# Designing a Nanobody Against a DUF2262 Domain-Containing Protein

The target is a DUF2262 domain-containing protein from Eubacteriales, and the binder is a nanobody; each chain is numbered sequentially from its first residue.

Target sequence: MIKFDEELELYTTEIDGVIFTWEEEPPKDAEEQAAEAAANYRERLPEIIAFMLPSLRQMYGEVTAEEAARKIGRPSIDLDAGQVSYCEQRFDDMHIFSFEFSGDDFQELDYLSIDG

Starting nanobody, the first parent sequence: QVQLVESGGALVQPGGSLRLSCAASGFTVRDAHMRWYRQAPGKEREWVAGMVPGSDRTSYEDSVKGRFTISRDDARNTVYLQMNSLKPEDTAVYYCNVALLVQYWGQGTQVTVSS

Backbone model:
Amino acid sequence: MIKFDEELELYTTEIDGVIFTWEEEPPKDAEEQAAEAAANYRERLPEIIAFMLPSLRQMYGEVTAEEAARKIGRPSIDLDAGQVSYCEQRFDDMHIFSFEFSGDDFQELDYLSIDG
Amino acid sequence: QVQLVESGGALVQPGGSLRLSCAASGFTVRDAHMRWYRQAPGKEREWVAGMVPGSDRTSYEDSVKGRFTISRDDARNTVYLQMNSLKPEDTAVYYCNVALLVQYWGQGTQVTVSS
């Protein structure tokens, strides 16, 4: 499940469209943690989109929740840093979106950035 | 192995200039989304400048527009940040970043702007 990607020099896995990365060898329960986080991410996605929408609208104009859900792409989650990044977003060819979270259920979201 | 090594950080006076370098290996900088970030003490890391893959299109955070320039040397597989008209508020550790499927970070280089 978790594999070391020699080209990326990272440990990574993908669960239900959610990518997870570790810079160091993951703990033994990392797949279980990732599976739980993936389920929580999917369950909380409407609230995550709502958190992101004000900034997306400021940058891109009219954006619906459905359009955002479709265009942000697969998240990449660093559980150790508490960060979600969208390196595959399809709003433009110039920006990465990222935000920070606390805990394992994405209830606390902060520091959304849209970086060129 | 993706690796980013920043260099060129120094102590400079306000109004001075400095060029940072980011030597990259394990990928081709022209094909990747290269970025500079900085982090001042006690603050969140903030995006500074970016360069779009396969083109010369660049972007900058508002406070550095007109003063900083990101550029790329494909032959050396290296990205630069030219910083002019430096101000004390530019004091930070500067990080090179690449966005492939996920993000990678260098170790950082310290820039200090002080009288």

Every structure and every ranking described here was computed by a structure prediction model; none was measured in an assay.

## 1. Arg35Thr

The first design carried a single mutation, Arg35Thr, in CDR1 of the nanobody. In the parent sequence, Arg35 packed against target residues Ile96 and Gly116, and its side chain hydrogen-bonded to the backbone of Gly116. Threonine is much shorter and carries no charge.

The mutation was disfavored by the calculation, and the parent sequence stayed as it was. No reliable position was predicted for Thr35, so its contacts cannot be read. A likely reason is reach: threonine is probably too short to replace both the packing and the hydrogen bond of arginine.

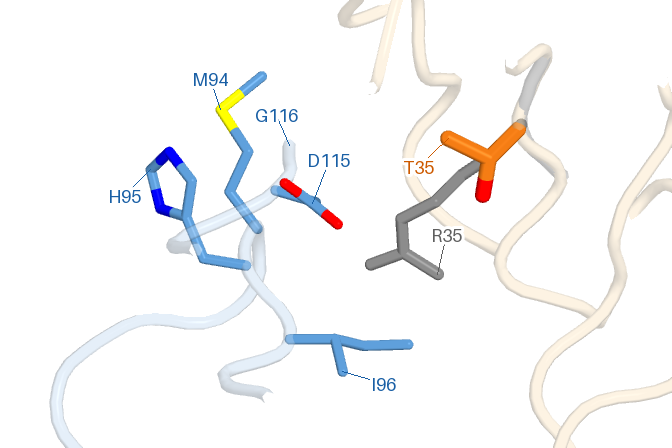
Close-up of Arg35Thr laid onto the earlier design's pose, with the old side chain in gray, the new one in orange and target residues, including Ile96 and Gly116, in blue. Each close-up shows one of several predicted models, with close polar atoms joined by dashes; some don't hold up in repeat predictions, and the text doesn't count them.

## 2. Ala99Val and Gln103Ile

Two mutations in CDR3 were made together. Ala99 packed on target Ile96. Gln103 packed on the same isoleucine and hydrogen-bonded to target Ser85. Ala99Val enlarged a small nonpolar side chain, while Gln103Ile exchanged a polar one for a branched hydrocarbon.

This design ranked better and became the new parent sequence. Val99 touched both Cys87 and Ile96 of the target, and Ile103 packed on Cys87. Val2 of the nanobody also gained contact with target Glu7. There were losses too: the hydrogen bond to Ser85, the contact of Glu44 with target Tyr111, and part of Tyr104's contact with the target. The gain may come from added nonpolar surface near Cys87 and Ile96, but the two mutations cannot be credited separately.

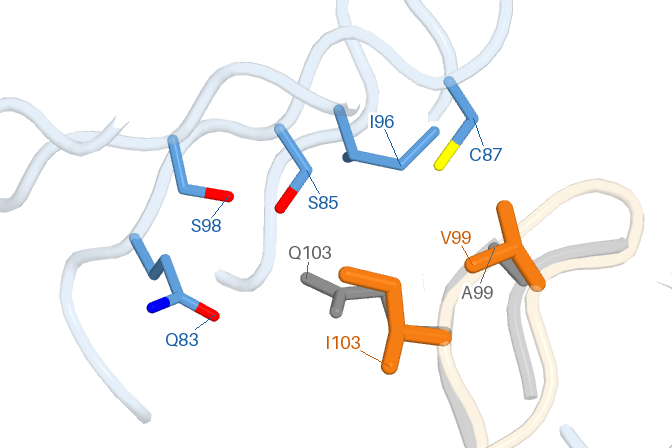
Close-up of Gln103Ile and Ala99Val, with target residues including Ser85, Cys87 and Ile96.

## 3. Arg35Tyr and Tyr104Phe

This design returned to position 35, where Arg35 packed on target Ile96 and Gly116, and replaced it with tyrosine. It also carried Tyr104Phe in CDR3, which removes only a hydroxyl group. Tyr104 made just a slight contact with target Leu8.

The pair was predicted to weaken binding by a wide margin, so neither mutation was kept. Neither new side chain was placed with confidence. Because Thr35 had also ranked worse, the loss of arginine is a plausible cause, though this design alone cannot separate it from the change at 104.

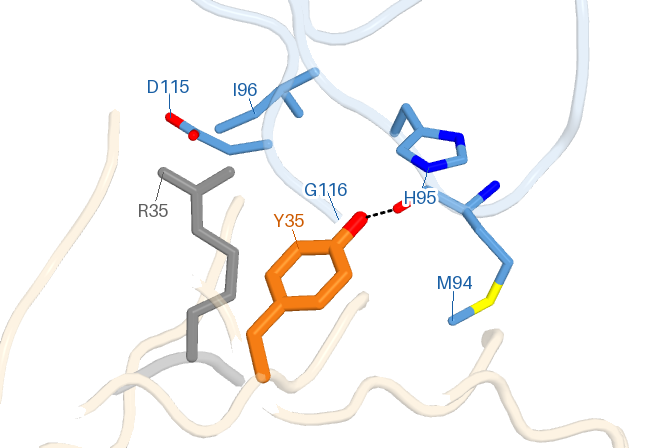
Close-up of Arg35Tyr, with target residues including Ile96, Asp115 and Gly116.

## 4. Gly26Leu and His33Trp

Both mutations lay in CDR1. Gly26 had no steady contact with the target, and Gly26Leu gave it a bulky nonpolar side chain. His33 packed on target Met94, and His33Trp replaced it with the largest aromatic residue.

The design was expected to be a much weaker binder, and the parent sequence was retained. The predicted structure was too uncertain to show where Leu26 or Trp33 would sit. Extra bulk is a reasonable suspect, since both mutations added it, but the result does not say which one mattered more.

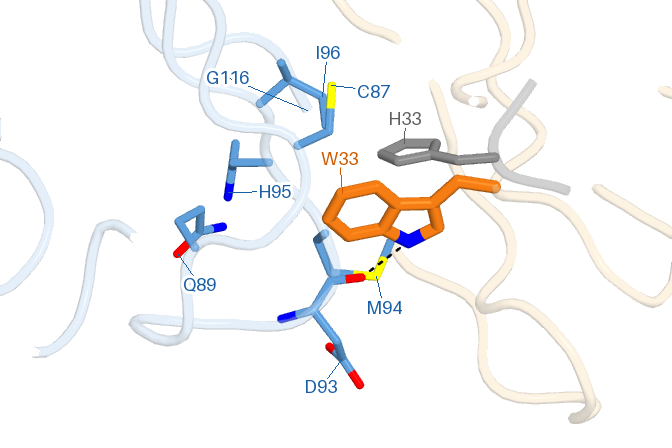
Close-up of His33Trp, with target residues including Met94, Ile96 and Gly116.

## 5. Gly26Ala and Leu101Gln

Gly26Ala made a far smaller change at position 26, which still lacked a steady target contact. Alongside it, Leu101Gln altered CDR3, where Leu101 packed on target Ile19. Glutamine is similar in length to leucine but polar.

The calculation ranked this design about level with the parent sequence, so the pair was predicted to be harmless, and it was not carried forward. Ala26 lightly touched target Glu7. Gln101 exchanged its packing on Ile19 for slight contacts with Ile19, Arg74, Ser76, Cys87 and Glu88. Those mixed surroundings may tolerate a polar side chain, although a small effect from one mutation could also have offset the other.

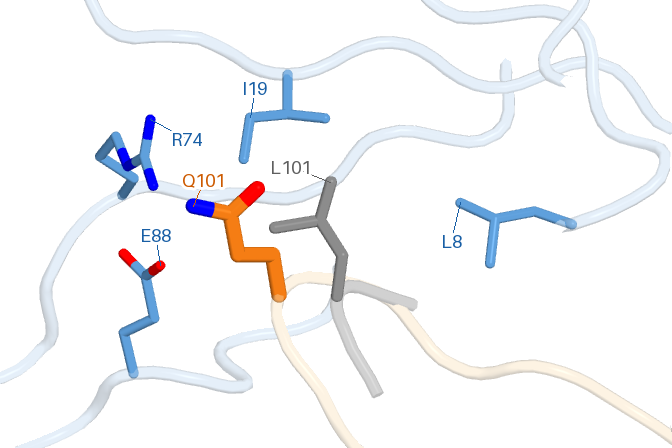
Close-up of Leu101Gln, with target residues Leu8, Ile19, Arg74 and Glu88.

## 6. His33Phe

Here position 33 was changed on its own. His33 still packed on target Met94. His33Phe kept an aromatic ring but removed the ring nitrogens, and with them the ability to hydrogen-bond.

The single mutation was predicted to be strongly harmful, and histidine remained in the parent sequence. No dependable contacts were predicted for Phe33. An aromatic ring is evidently not enough at this position in the calculation; the polarity of histidine may matter, although the missing contacts leave that unproven.

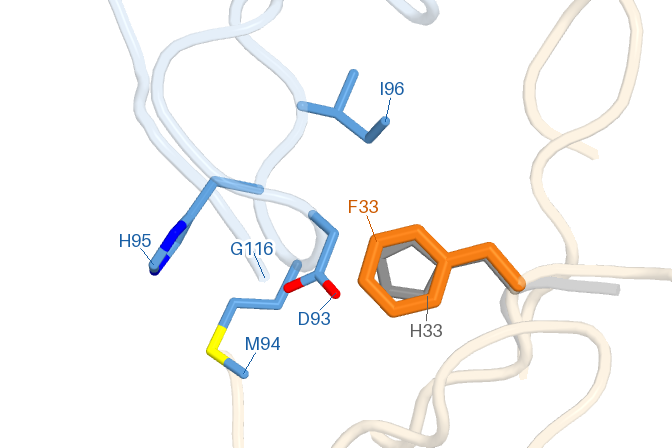
Close-up of His33Phe, with target residues including Asp93, Met94 and Ile96.

## 7. His33Phe and Ile103Gln

His33Phe was paired with Ile103Gln, which restored the starting residue at position 103. In the parent sequence, His33 packed on target Met94 and Ile103 packed on target Cys87.

This design ranked far worse, leaving the parent sequence unchanged. Neither Phe33 nor Gln103 received a confident position. Since His33Phe was strongly disfavored by itself, it could account for the result, and what Gln103 added cannot be judged.

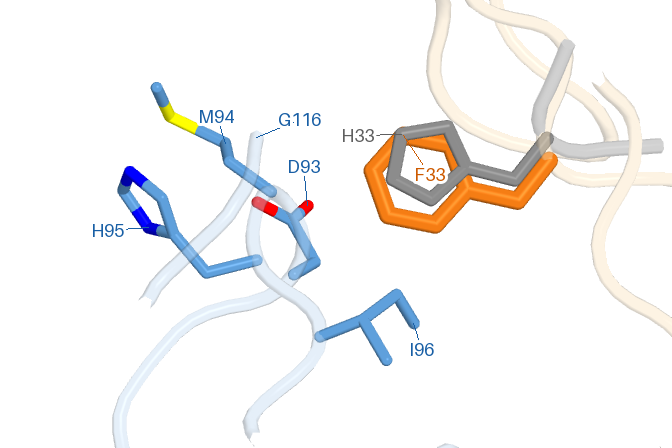
Close-up of His33Phe in the design that also carries Ile103Gln, with target residues including Met94 and Ile96.

## 8. Ile103Tyr

Ile103Tyr tested an aromatic residue at the CDR3 position that packed on target Cys87. Tyrosine is larger than isoleucine and brings a polar hydroxyl group.

It was expected to be a weaker binder than the parent sequence, which kept Ile103. The position of Tyr103 was not predicted with confidence. One explanation is size: a ring may not fit where the compact isoleucine did.

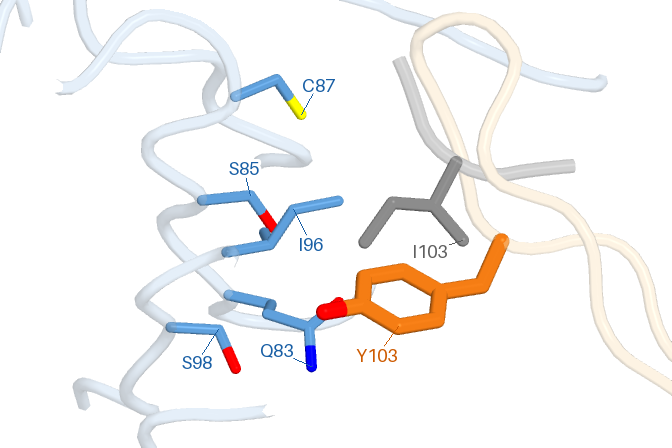
Close-up of Ile103Tyr, with target residues including Ser85, Cys87 and Ile96.

## 9. Val52Met

In CDR2, Val52 packed on target Met94. Val52Met kept the side chain nonpolar but made it longer and more flexible.

The mutation ranked worse and was set aside. With no trustworthy placement for Met52, the contacts do not explain the result. A cautious inference is that the short, branched valine suits the space beside Met94 better than a longer chain.

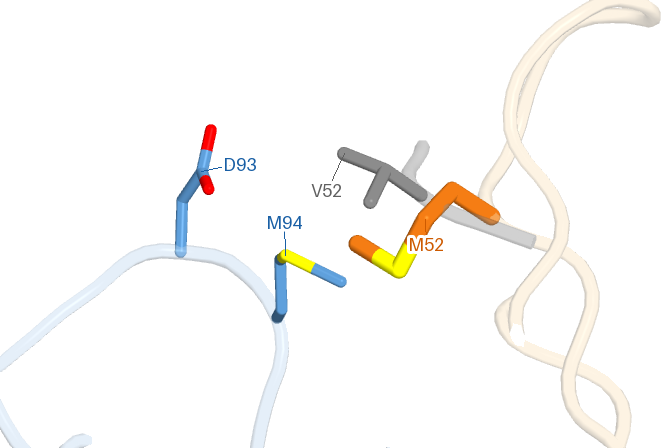
Close-up of Val52Met, with target residues Asp93 and Met94.

## 10. Leu100Thr and Leu101Tyr

Two neighboring leucines in CDR3 were replaced. Leu100 made only slight contacts with target Leu8 and Cys87, and Leu100Thr gave it a smaller, more polar side chain. Leu101 packed on target Ile19, and Leu101Tyr introduced an aromatic ring with a hydroxyl group.

Together they were predicted to strengthen binding, and both entered the new parent sequence. Thr100 kept the same slight contacts. Tyr101 packed on Leu8 as well as Ile19 and hydrogen-bonded to target Asp5. Elsewhere, His33 gained packing on Ile96, while Ser59 lost its contact with Met94. Tyrosine's mix of nonpolar ring and polar hydroxyl matches its new contacts, but the two mutations were not tested apart.

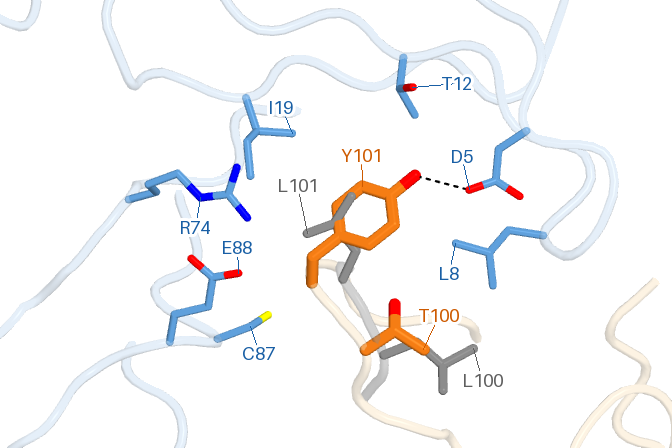
Close-up of Leu101Tyr and Leu100Thr, with target residues including Asp5, Leu8 and Ile19.

## 11. Ile103Ala

Ile103Ala shortened the CDR3 side chain that packed on target Cys87, keeping it nonpolar but removing most of its bulk.

The calculation strongly disfavored the change, and Ile103 stayed. Ala103 only grazed Cys87, and His33 no longer packed on target Ile96. The likely reason is lost nonpolar contact: alanine is too small to fill the space isoleucine occupied.

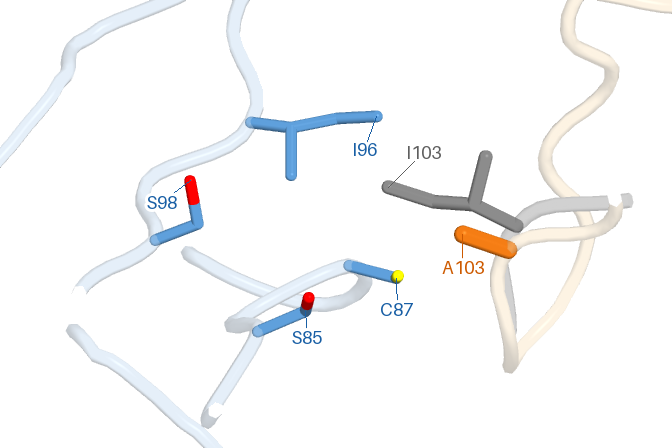
Close-up of Ile103Ala, with target residues Ser85, Cys87, Ile96 and Ser98.

## 12. Arg57Tyr and Tyr104Phe

Arg57, in CDR2, formed a salt bridge with target Asp93. Arg57Tyr replaced that positive charge with a neutral aromatic side chain. Tyr104Phe was made at the same time; Tyr104 packed on target Leu8.

The combination was predicted to weaken binding, and neither mutation was adopted. Tyr57 packed on target Met94 instead of pairing with Asp93, while Phe104 still packed on Leu8. His33 lost its contact with Ile96. The missing salt bridge is a plausible cause, though the change at 104 prevents a firm assignment.

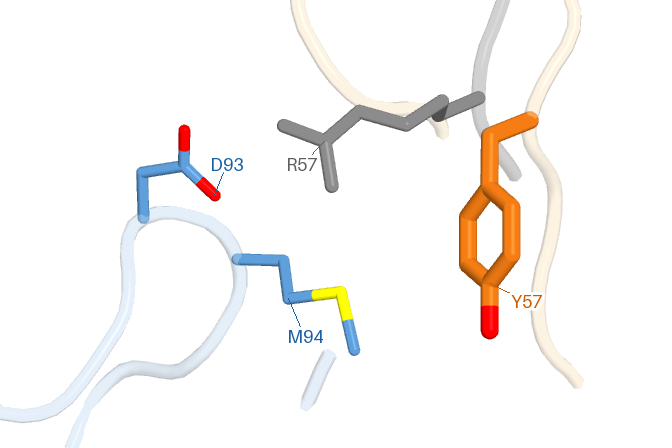
Close-up of Arg57Tyr, with target residues Asp93 and Met94.

## 13. Gly50Arg

Gly50, in CDR2, has no side chain and only lightly touched target Gly116. Gly50Arg placed a long, positively charged side chain there.

This was predicted to be a much weaker binder, so the parent sequence kept its glycine. Arg50 could not be positioned reliably. Crowding is the simplest inference, because glycine leaves a space that arginine would have to fill or escape.

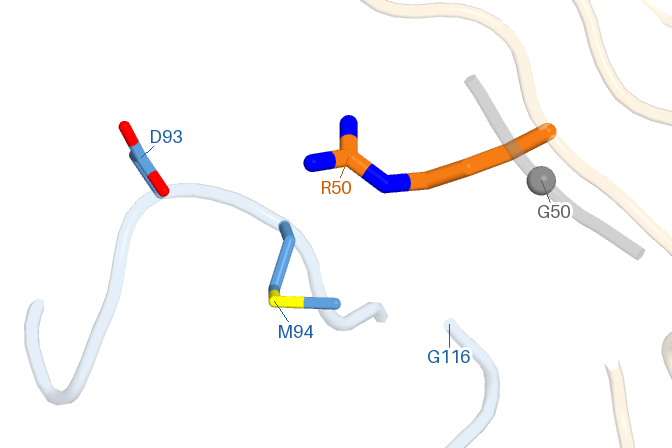
Close-up of Gly50Arg, with target residues Asp93, Met94 and Gly116.

## 14. Gly50Asn

Gly50Asn tried a smaller, uncharged side chain at the same position, which still made only slight contact with target Gly116.

The mutation was predicted to be harmful, and Gly50 was retained. Yet Asn50 packed on Gly116, and its side chain hydrogen-bonded to the backbone of target Met94. Arg35 and Ser59 also gained hydrogen bonds to the target backbone, and Tyr101 gained contact with Glu88. Against this, His33 lost Ile96, Arg35 lost its packing on Gly116, and Trp47 lost its hydrogen bond to the backbone of Gly116. The added side chain may have disturbed contacts worth more than those it brought.

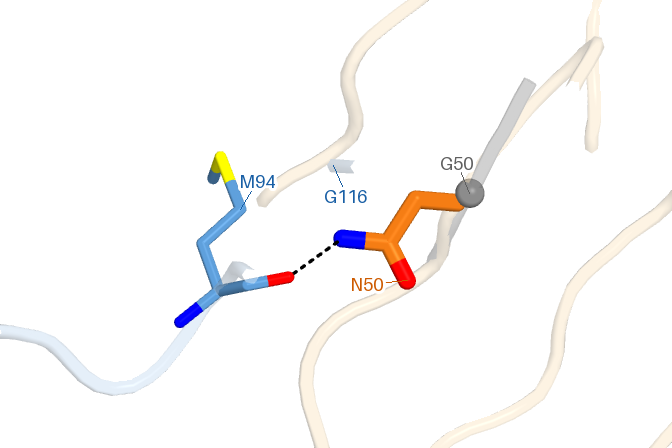
Close-up of Gly50Asn, with target residues Met94 and Gly116.

## 15. Thr100Leu and Ile103Gln

Thr100Leu restored leucine at position 100, where threonine made slight contacts with target Leu8 and Cys87. Ile103Gln restored glutamine at position 103, in place of the isoleucine that packed on Cys87.

The design ranked far worse, and both parent residues stayed. Leu100 packed on Leu8, but Gln103 only brushed target Gln83. Other contacts shifted: His33 hydrogen-bonded to the backbone of Met94, while Tyr101 lost its hydrogen bond to Asp5 and Arg35 its packing on Ile96. Loss of nonpolar contact at position 103 is a likely contributor, but the pair does not isolate it.

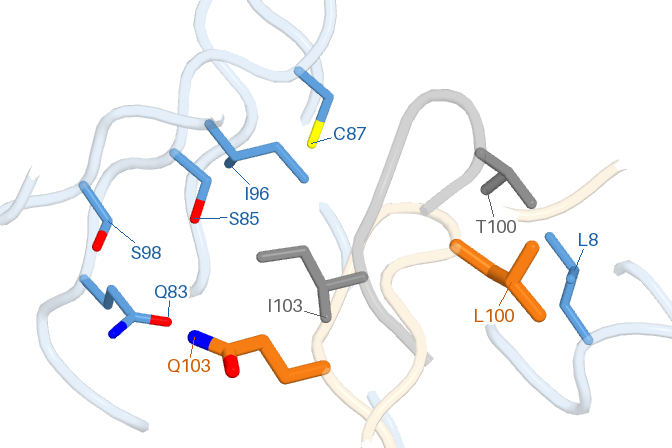
Close-up of Ile103Gln and Thr100Leu, with target residues including Leu8, Gln83 and Cys87.

## 16. Arg35Lys and Thr100Ser

Arg35Lys kept the positive charge at a position that packed on target Ile96 and Gly116. Thr100Ser removed one methyl group from a residue in slight contact with Leu8 and Cys87.

The two mutations together were predicted to be strongly harmful and were not kept. Lys35 hydrogen-bonded to the backbone of Met94 and Gly116 but no longer packed on Ile96 or Gly116. Ser100 kept the slight contacts of threonine. Charge and hydrogen bonding at position 35 may therefore be insufficient without arginine's packing, with the caveat that both mutations were present.

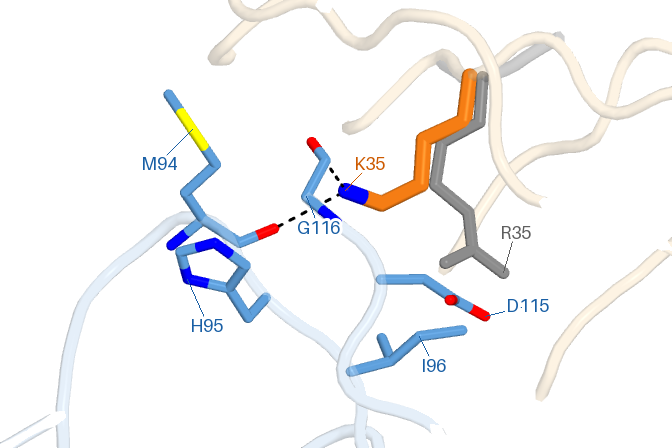
Close-up of Arg35Lys, with target residues including Met94, Ile96 and Gly116.

## 17. Val102Tyr

Val102, in CDR3, packed on target Thr21. Val102Tyr replaced this small nonpolar side chain with a larger aromatic one bearing a hydroxyl group.

The mutation was favored by the calculation and joined the parent sequence. Tyr102 packed on Leu8, Leu10 and Thr21 of the target and hydrogen-bonded to Glu23. Neighboring Tyr101 also gained packing on Leu10 and a hydrogen bond from its backbone to Ser76. As the only change, Val102Tyr can be credited with the predicted gain, probably through its broader nonpolar contact and added hydrogen bond.

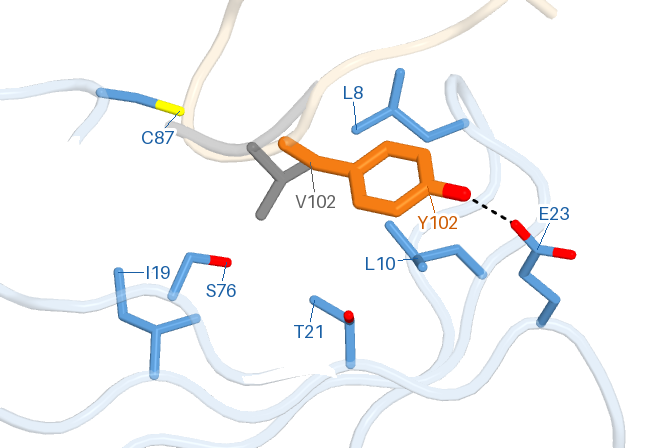
Close-up of Val102Tyr, with target residues including Leu8, Leu10, Thr21 and Glu23.

## The best design and what this target wants

The last parent sequence was the best overall, and it ranked far better than the starting nanobody. It carries Ala99Val, Leu100Thr, Leu101Tyr, Val102Tyr and Gln103Ile, all in CDR3.

Final nanobody: QVQLVESGGALVQPGGSLRLSCAASGFTVRDAHMRWYRQAPGKEREWVAGMVPGSDRTSYEDSVKGRFTISRDDARNTVYLQMNSLKPEDTAVYYCNVVTYYIYWGQGTQVTVSS

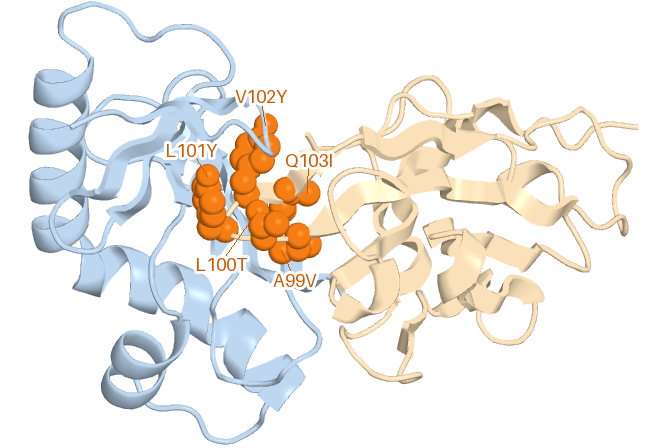
The whole final complex, with the target in pale blue, the nanobody in pale orange and the side chains that differ from the start shown as orange spheres.

The predictions favor a CDR3 that offers tyrosines to one part of the target and compact nonpolar residues to another. Tyr102 has the clearest support, having been tested alone: it spans Leu8, Leu10 and Thr21 and reaches Glu23. Tyr101 contacts Leu8, Leu10, Ile19 and Asp5, but it arrived with Thr100, so its share of the gain is uncertain.

Near target Cys87, position 103 favors isoleucine. Alanine was too small to keep the contact, tyrosine also ranked worse, and glutamine fared badly in combinations. Val99 adds contact with Cys87 and Ile96, though its own effect was never isolated.

Around Met94, Ile96 and Gly116, the predictions favor keeping His33, Gly50 and Val52. Phenylalanine at 33, either side chain tried at 50, and methionine at 52 all ranked worse. Arg35 should also stay: threonine alone was disfavored, and tyrosine and lysine failed in pairs. Arg57 is best kept opposite Asp93, with less certainty, because its replacement was tested only alongside Tyr104Phe.

The main things to avoid are added bulk at Gly50, lost nonpolar contact at position 103, and trading established packing for a new hydrogen bond on the assumption that it will compensate.